# Side-chain changes in a minibinder against a bacterial winged helix-turn-helix regulator

A glutamine at the end of a helix marked the site on the target, a bacterial winged helix-turn-helix transcriptional regulator. Helices 2 and 3 of the 86-residue starting minibinder converged on it. All structures and binding outcomes described here came from computation, not from experiment.

Target sequence: MNSKPEKIIFKGHIRLALSVLGGKWKLEILYYLRQATLRFSELQELMPEVRQKVLTEQLRELEHDGLVTRTVYAEVPPRVEYGATPYAHALLPVLEMLCDWGQEHEKRTEALAAAKEAQESR

Starting binder sequence: MEELIEKFLKFNEELKEYYSKLADPKKVFRVHDQVGKSFKEQAKYVTTLKQLKEILKLYFKVLAKRLKEEGVKGVDSEELYEKLMQ

Computed backbone of the complex, before any changes:
Amino acid sequence: MNSKPEKIIFKGHIRLALSVLGGKWKLEILYYLRQATLRFSELQELMPEVRQKVLTEQLRELEHDGLVTRTVYAEVPPRVEYGATPYAHALLPVLEMLCDWGQEHEKRTEALAAAKEAQESR
Amino acid sequence: MEELIEKFLKFNEELKEYYSKLADPKKVFRVHDQVGKSFKEQAKYVTTLKQLKEILKLYFKVLAKRLKEEGVKGVDSEELYEKLMQ
Repeated sequence: MNSKPEKIIFKGHIRLALSVLGGKWKLEILYYLRQATLRFSELQELMPEVRQKVLTEQLRELEHDGLVTRTVYAEVPPRVEYGATPYAHALLPVLEMLCDWGQEHEKRTEALAAAKEAQESR
Repeated sequence: MEELIEKFLKFNEELKEYYSKLADPKKVFRVHDQVGKSFKEQAKYVTTLKQLKEILKLYFKVLAKRLKEEGVKGVDSEELYEKLMQ
């Protein structure tokens, strides 16, 4: 009974996931691109706080990692669209859990702030 | 959820017909086809009503923007979403 266990290195895998998905914008970009194929300007309007150069760089990195496709349609003028790959769609449950947790965290933070303010005014 | 999808598909066809009378029909049909293909692709991954509503809100934002680019006037994404949800 000397079978070698599978190589599951939990420390490395979480770190790897964060190296691909981490940062302020990549998960939010994927959140929108899983919902629709978008032009750059349409994504920019959804994320107005992100500077154009930063958004461009984030999209390039996501394309490199196989999470985003960039498609150029031969039209006049050319139409360029971004979409989530099938590989990125597998992340949907993760994105939803992060959004849900973030929403609950916000509610908790607001409740704690309100309770503290009420306590101080007594 | 299937009821909202059926309602949307019928509503979207009515919108396409309506807007095609206000601008170049070929351009309006092309916009609807482009945005509709995106919706159909993303709808494959939807498992909750919340997700469907998010996709539909974004659908009307993109549709309105692209129709306005083609000269269609009086397109308001929030009004279209609210009309669907009535």

This glutamine, target Q35, lay against binder Q42, I55 and L58. Around it, binder helix 3 formed salt bridges with target R34, R39, E42, E45, E81 and D100. Each candidate was made from the best design so far and compared with it.

## 1. Q42F

Q42F, in binder helix 2, made binding far less likely, by the model. The glutamine had rested against target R34, Q35 and A36 and hydrogen-bonded to H89, whereas the variant could not be placed reliably. Phenylalanine probably brought too much bulk and no polar group to continue that bond.

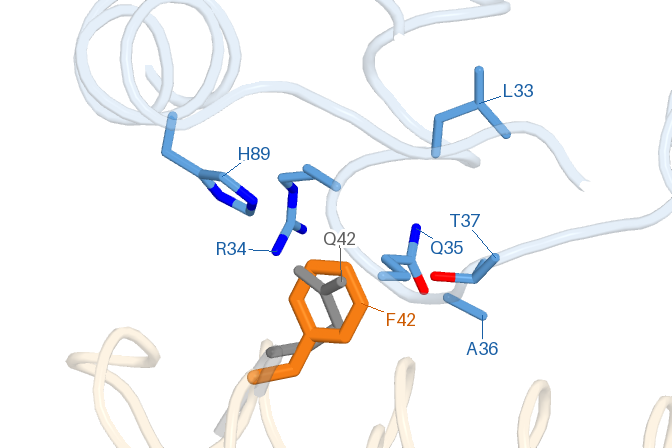
Q42F laid onto the earlier pose, with the old side chain gray, the new one orange, and target L33 to T37 and H89 blue. Throughout, dashed lines are the polar contacts of just the one model drawn; the text goes by what most predictions agree on, which may be fewer bonds.

## 2. K65E

The charge reversal K65E, in helix 3, was expected to hurt greatly. The lysine had hydrogen-bonded to target S41, lain along E42 and formed a salt bridge with E45. No dependable complex emerged with glutamate, which this acidic patch would presumably repel.

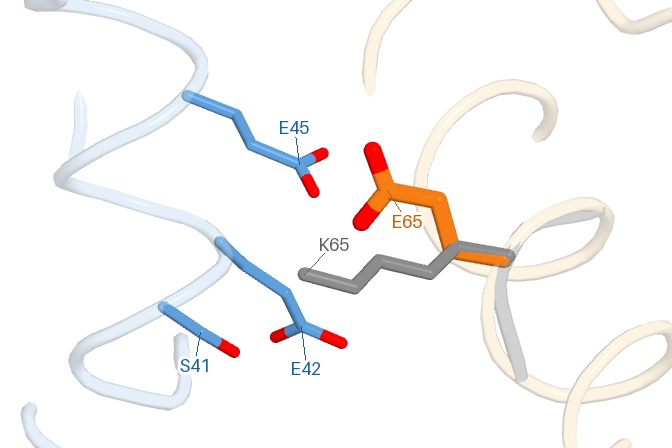
K65E superimposed on the earlier pose, beside target S41, E42 and E45.

## 3. S38A/Y45M/I55L

With S38A/Y45M/I55L, the model found the design much less likely to bind. In helix 2, S38 had hydrogen-bonded to the backbone of target T37 and Y45 had leaned on target H89, while I55 in helix 3 met target Q35. The variant's position was uncertain. Losing the serine hydroxyl or the aromatic ring could have mattered, but no single change could be blamed.

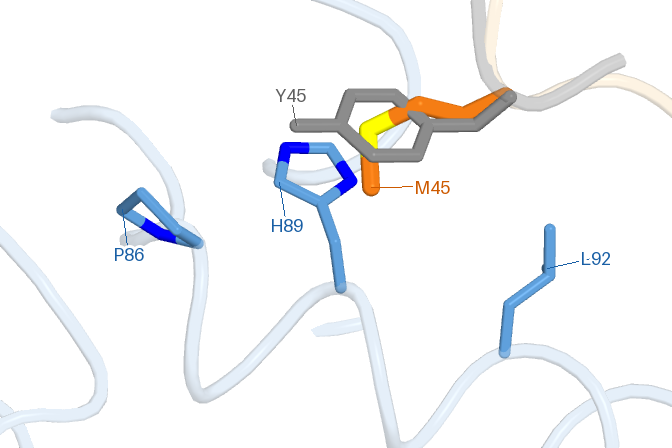
Y45M laid onto the earlier pose, near target P86, H89 and L92.

## 4. L58M

L58M, in helix 3, was expected to help. Leucine had contacted target Q35, A36 and L46, and methionine contacted Y32, Q35 and L46. Its longer, unbranched chain may have reached the tyrosine ring more easily while preserving the nonpolar contact with L46. The change was carried forward.

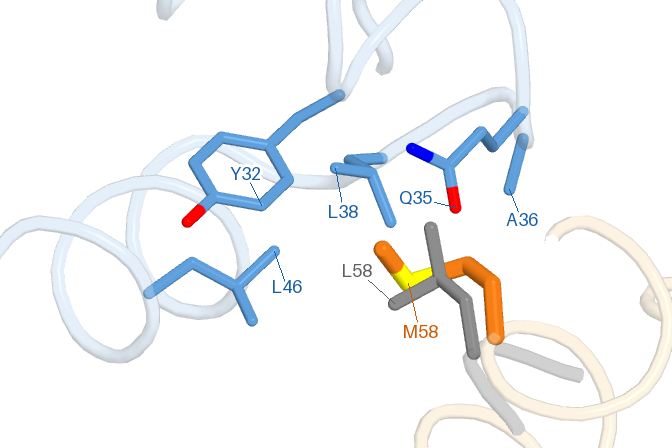
L58M among target Y32, Q35, A36, L38 and L46.

## 5. Q51L

By the model, Q51L left the design far less likely to bind. This helix 3 glutamine had lain against target E96, and with leucine no trustworthy arrangement was found. A purely nonpolar side chain may have been a poor neighbor for the carboxylate.

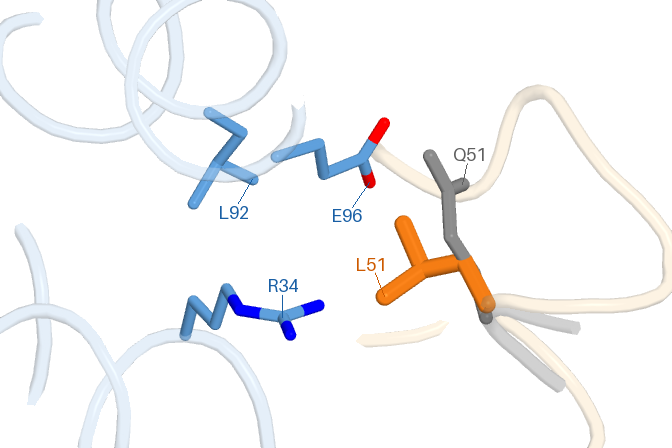
Q51L with target R34, L92 and E96.

## 6. Q34R/I55V/Y59Q

The candidate Q34R/I55V/Y59Q was more likely to bind, by the model. In helix 2, binder Q34 had touched target R79, whereas the new arginine lay against target Y73 and formed a salt bridge with E75. Binder R30 also gained a salt bridge with E75.

In helix 3, the shorter V55 only grazed target R34 and Q35. Binder Q59 hydrogen-bonded to the backbone of target Q35 and rested on A36, where the tyrosine had made no lasting contact. The hydrogen bond from binder E54 to target Y31, seen at the start, reappeared. Both the charge pairing and the backbone bond were plausible contributors, but their effects could not be separated. All three changes were kept.

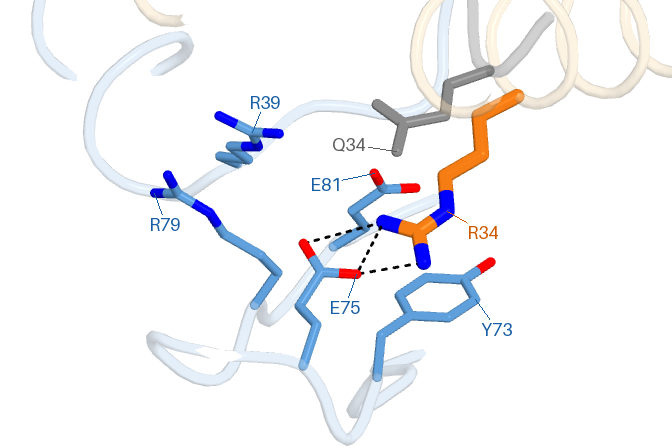
Q34R with target R39, Y73, E75, R79 and E81.

## 7. Q42H

Q42H was expected to make little difference. Histidine kept the glutamine's contacts with target R34, Q35 and A36 and added T37. It still touched target H89, but hydrogen-bonded to the backbone of L33 instead, and binder E54 lost its bond to target Y31. One polar interaction seemed to have replaced another, and the change was not adopted.

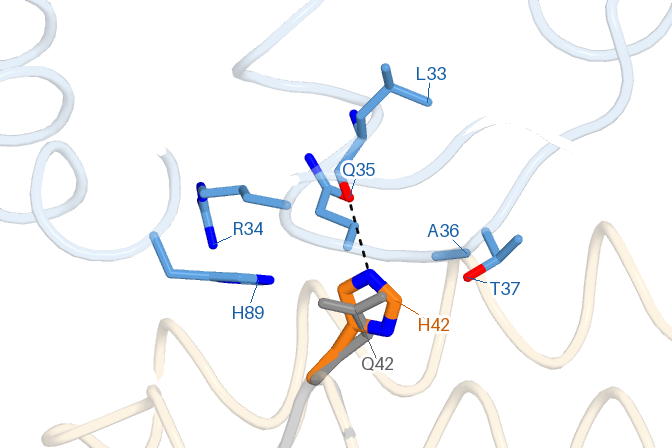
Q42H beside target L33 to T37 and H89.

## 8. K83E

After K83E, in helix 4, the modelled likelihood of binding was about the same. Neither lysine nor glutamate engaged the target consistently, which probably explained why a charge reversal was tolerated here. The best design so far retained K83.

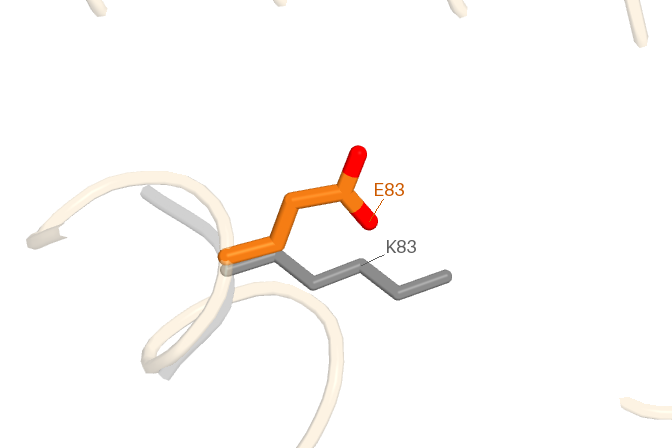
K83E, with no target residue near enough to be drawn.

## 9. K50M

K50M, in helix 3, was expected to hurt severely, and the variant had no well-defined position on the target. The lysine had paired with target D100 in the starting design, but had no stable partner in the best design so far. Its contacts therefore did not explain the result, although a longer-range attraction to target E96 and D100 was possible.

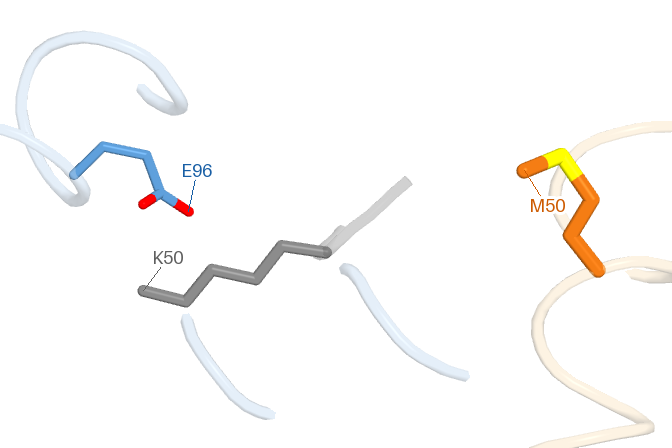
K50M superimposed on the earlier pose, near target E96.

## 10. R34V

Binding became far less likely, by the model, with the binder change R34V. Arginine had contacted target Y73 and paired with E75, while valine merely brushed R79 and E81. Hydrogen bonds from binder E54 to target Y31 and from binder R66 to the target T37 backbone also disappeared. This single change suggested that the arginine's reach and positive charge mattered, although valine's poor fit to helices may have added to the cost.

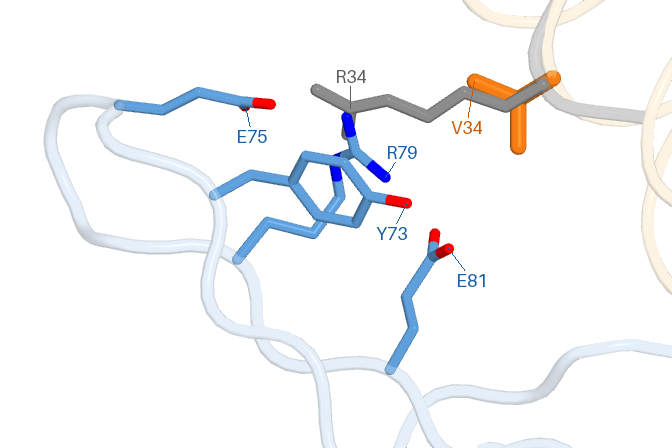
Binder R34V with target Y73, E75, R79 and E81.

## 11. Q42N

Q42N, which shortened the side chain by one methylene group, was expected to help. Asparagine kept the hydrogen bond to target H89 and sat against R34, Q35 and H89, giving up A36. The shorter amide may have fitted this spot more neatly. The contacts did not fully explain the gain, since binder E54 lost its bond to target Y31 and binder R66 its bond to the target T37 backbone. This candidate became the best design so far.

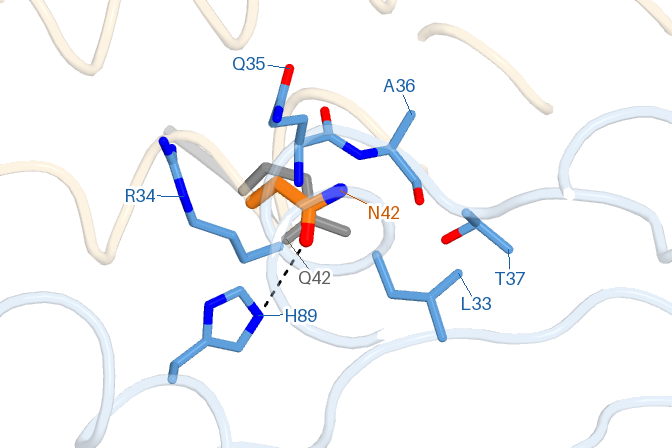
Q42N beside target L33 to T37 and H89.

## 12. E41Q

E41Q, in helix 2, left the design about as likely to bind, by the model. Glutamate had skimmed target H89, and glutamine made similarly faint contact with T37. The charge at this peripheral position appeared unimportant, and the change was not kept.

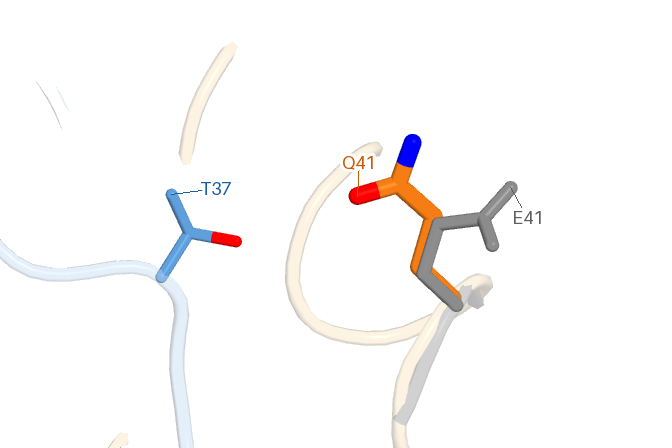
E41Q near target T37.

## 13. R30M/R34L/V62L

Together, the binder changes R30M/R34L/V62L were expected to hurt greatly. Both helix 2 arginines had formed salt bridges with target E75. In their place, M30 scarcely reached target E75 and R79, and L34 only grazed target R79 and E81.

In helix 3, L62 sat more fully against target L38 and E42 than valine had, and R66 regained its bond to the target T37 backbone. However, binder M58 lost contact with target Y32, and binder Q59 with target A36. Loss of the E75 pairing was the likeliest cause, in line with R34V, but none of these changes was tested alone.

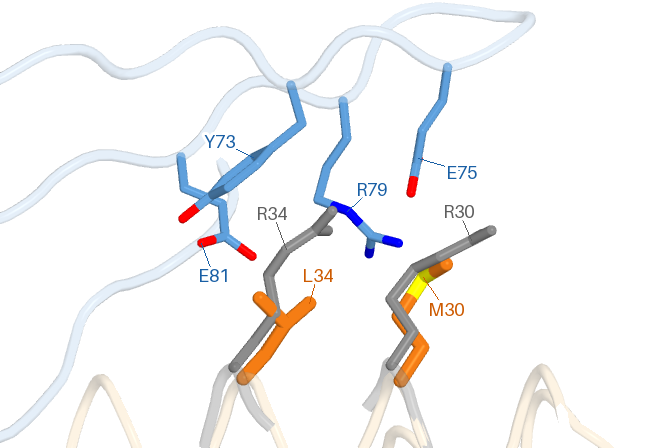
Binder R34L and R30M with target Y73, E75, R79 and E81.

## 14. E54Y

The model judged the E54Y candidate less likely to bind. This helix 3 glutamate had formed a salt bridge with target R34, despite lying near the like-charged target E96. Tyrosine made only glancing contact with target Y31 and Q35. The salt bridge was apparently worth more than relief from that repulsion, even with added contacts from binder S38 and R66 to target T37.

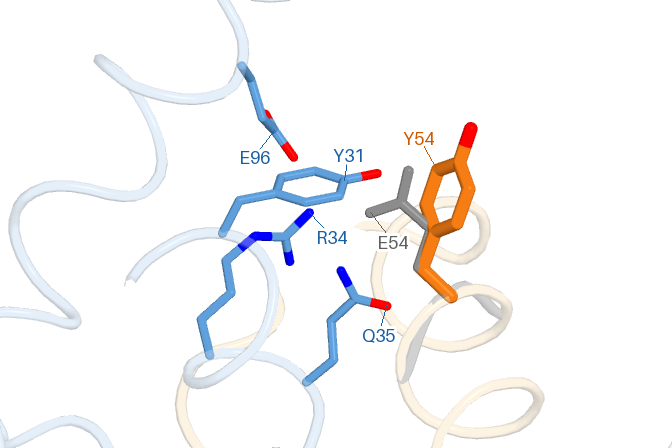
E54Y among target Y31, R34, Q35 and E96.

## 15. V62Y

V62Y, in helix 3, was expected to hurt by a wide margin. Valine had lightly touched target A36, L38 and E42, and the tyrosine variant gave no reliable complex. The space beside this target loop was probably too small for an aromatic ring.

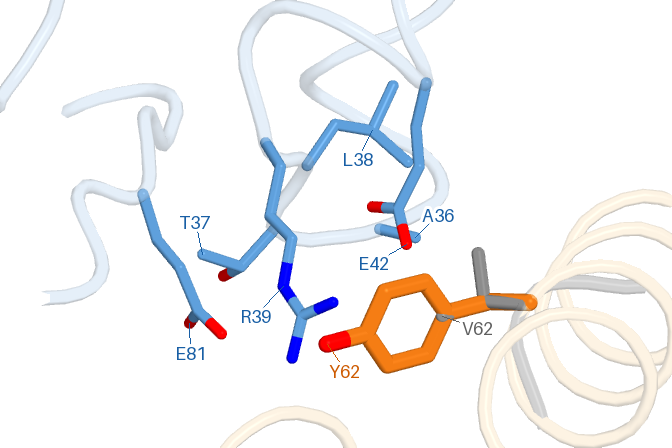
V62Y laid onto the earlier pose, with target A36 to R39, E42 and E81.

## 16. N42I

N42I lowered the modelled likelihood of binding. Isoleucine lay against target R34 and A36, but lacked the asparagine's contact with Q35 and hydrogen bond to H89. Binder Q51 also lost contact with target L92, and hydrogen bonds gained from binder S38 and R66 to target T37 did not compensate. As with phenylalanine, the result suggested that binder position 42 needed a hydrogen-bonding group.

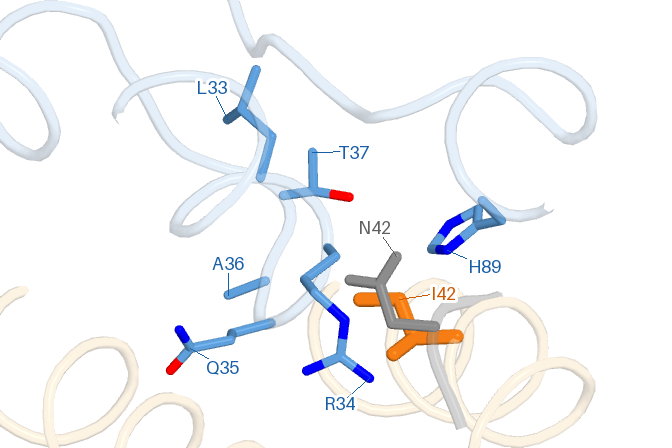
N42I beside target L33 to T37 and H89.

## 17. Q51I

With Q51I, the design was much less likely to bind, by the model. The glutamine had by then been resting on target L92, and the isoleucine variant could not be positioned with confidence. Although L92 is nonpolar, both leucine and isoleucine had now fared badly here, perhaps because nearby target E96 favored a polar neighbor or because these branched hydrocarbon chains fitted poorly.

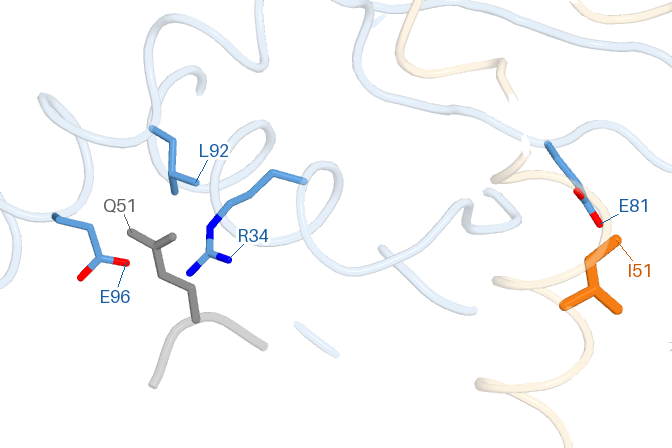
Q51I superimposed on the earlier pose, with target R34, E81, L92 and E96.

## 18. N42M/K50N/E69V

N42M/K50N/E69V was expected to hurt heavily, and no credible placement was obtained. The changes removed the amide that bonded to target H89, the lysine at the edge of target E96 and D100, and the helix 3 glutamate that paired with target R39. Earlier candidates had shown binder positions 42 and 50 to be sensitive, so the effect of E69V itself remained unknown.

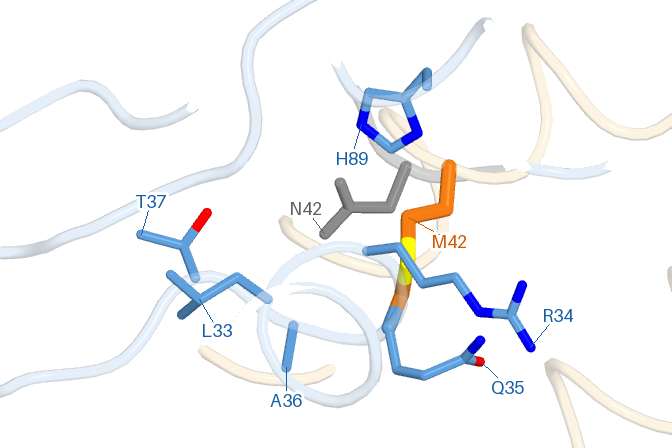
N42M beside target L33 to T37 and H89.

## The final design

The best design overall was candidate 11, which carried Q34R/Q42N/I55V/L58M/Y59Q. By the model, it was far more likely to bind than the starting design, and its interface was predicted with confidence.

Final binder sequence: MEELIEKFLKFNEELKEYYSKLADPKKVFRVHDRVGKSFKENAKYVTTLKQLKEVLKMQFKVLAKRLKEEGVKGVDSEELYEKLMQ

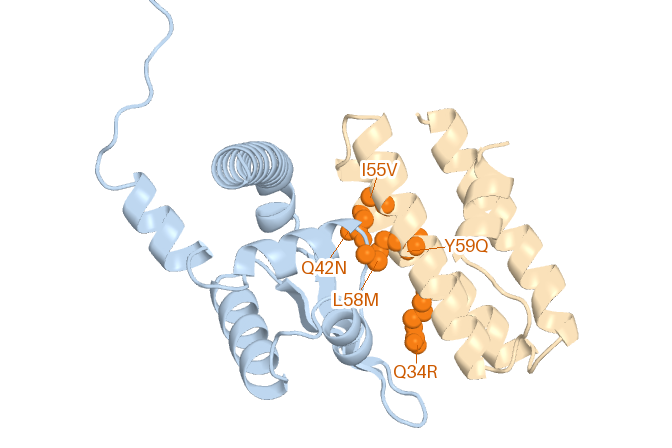
The whole final complex, with the target pale blue, the binder pale orange and the side chains that differ from the start as orange spheres.

## What the predictions favored for this target

On binder helix 2, the predictions favored a compact polar residue at position 42, next to target Q35 and H89. Asparagine did best, glutamine and histidine came next, and nonpolar residues did worse. They also favored a long, positive side chain at binder position 34, where arginine joined binder R30 in pairing with target E75. Binder S38 and Y45 held contacts with target T37 and H89, respectively, but were never changed alone.

On binder helix 3, the favored residues were a flexible, nonpolar methionine at 58 against target Y32 and L46, glutamine at 51, and lysine at 50. Glutamine at 59 offered a bond to the target Q35 backbone, although its benefit was not isolated. Complementary charges completed the interface, with binder E54, K65, R66 and E69 facing target R34, E45, E42 and R39, respectively.

The predictions disfavored aromatic bulk at binder positions 42, 54 and 62, negative charge at 65, and hydrophobic replacements for the polar or charged residues at 34, 42, 50 and 51.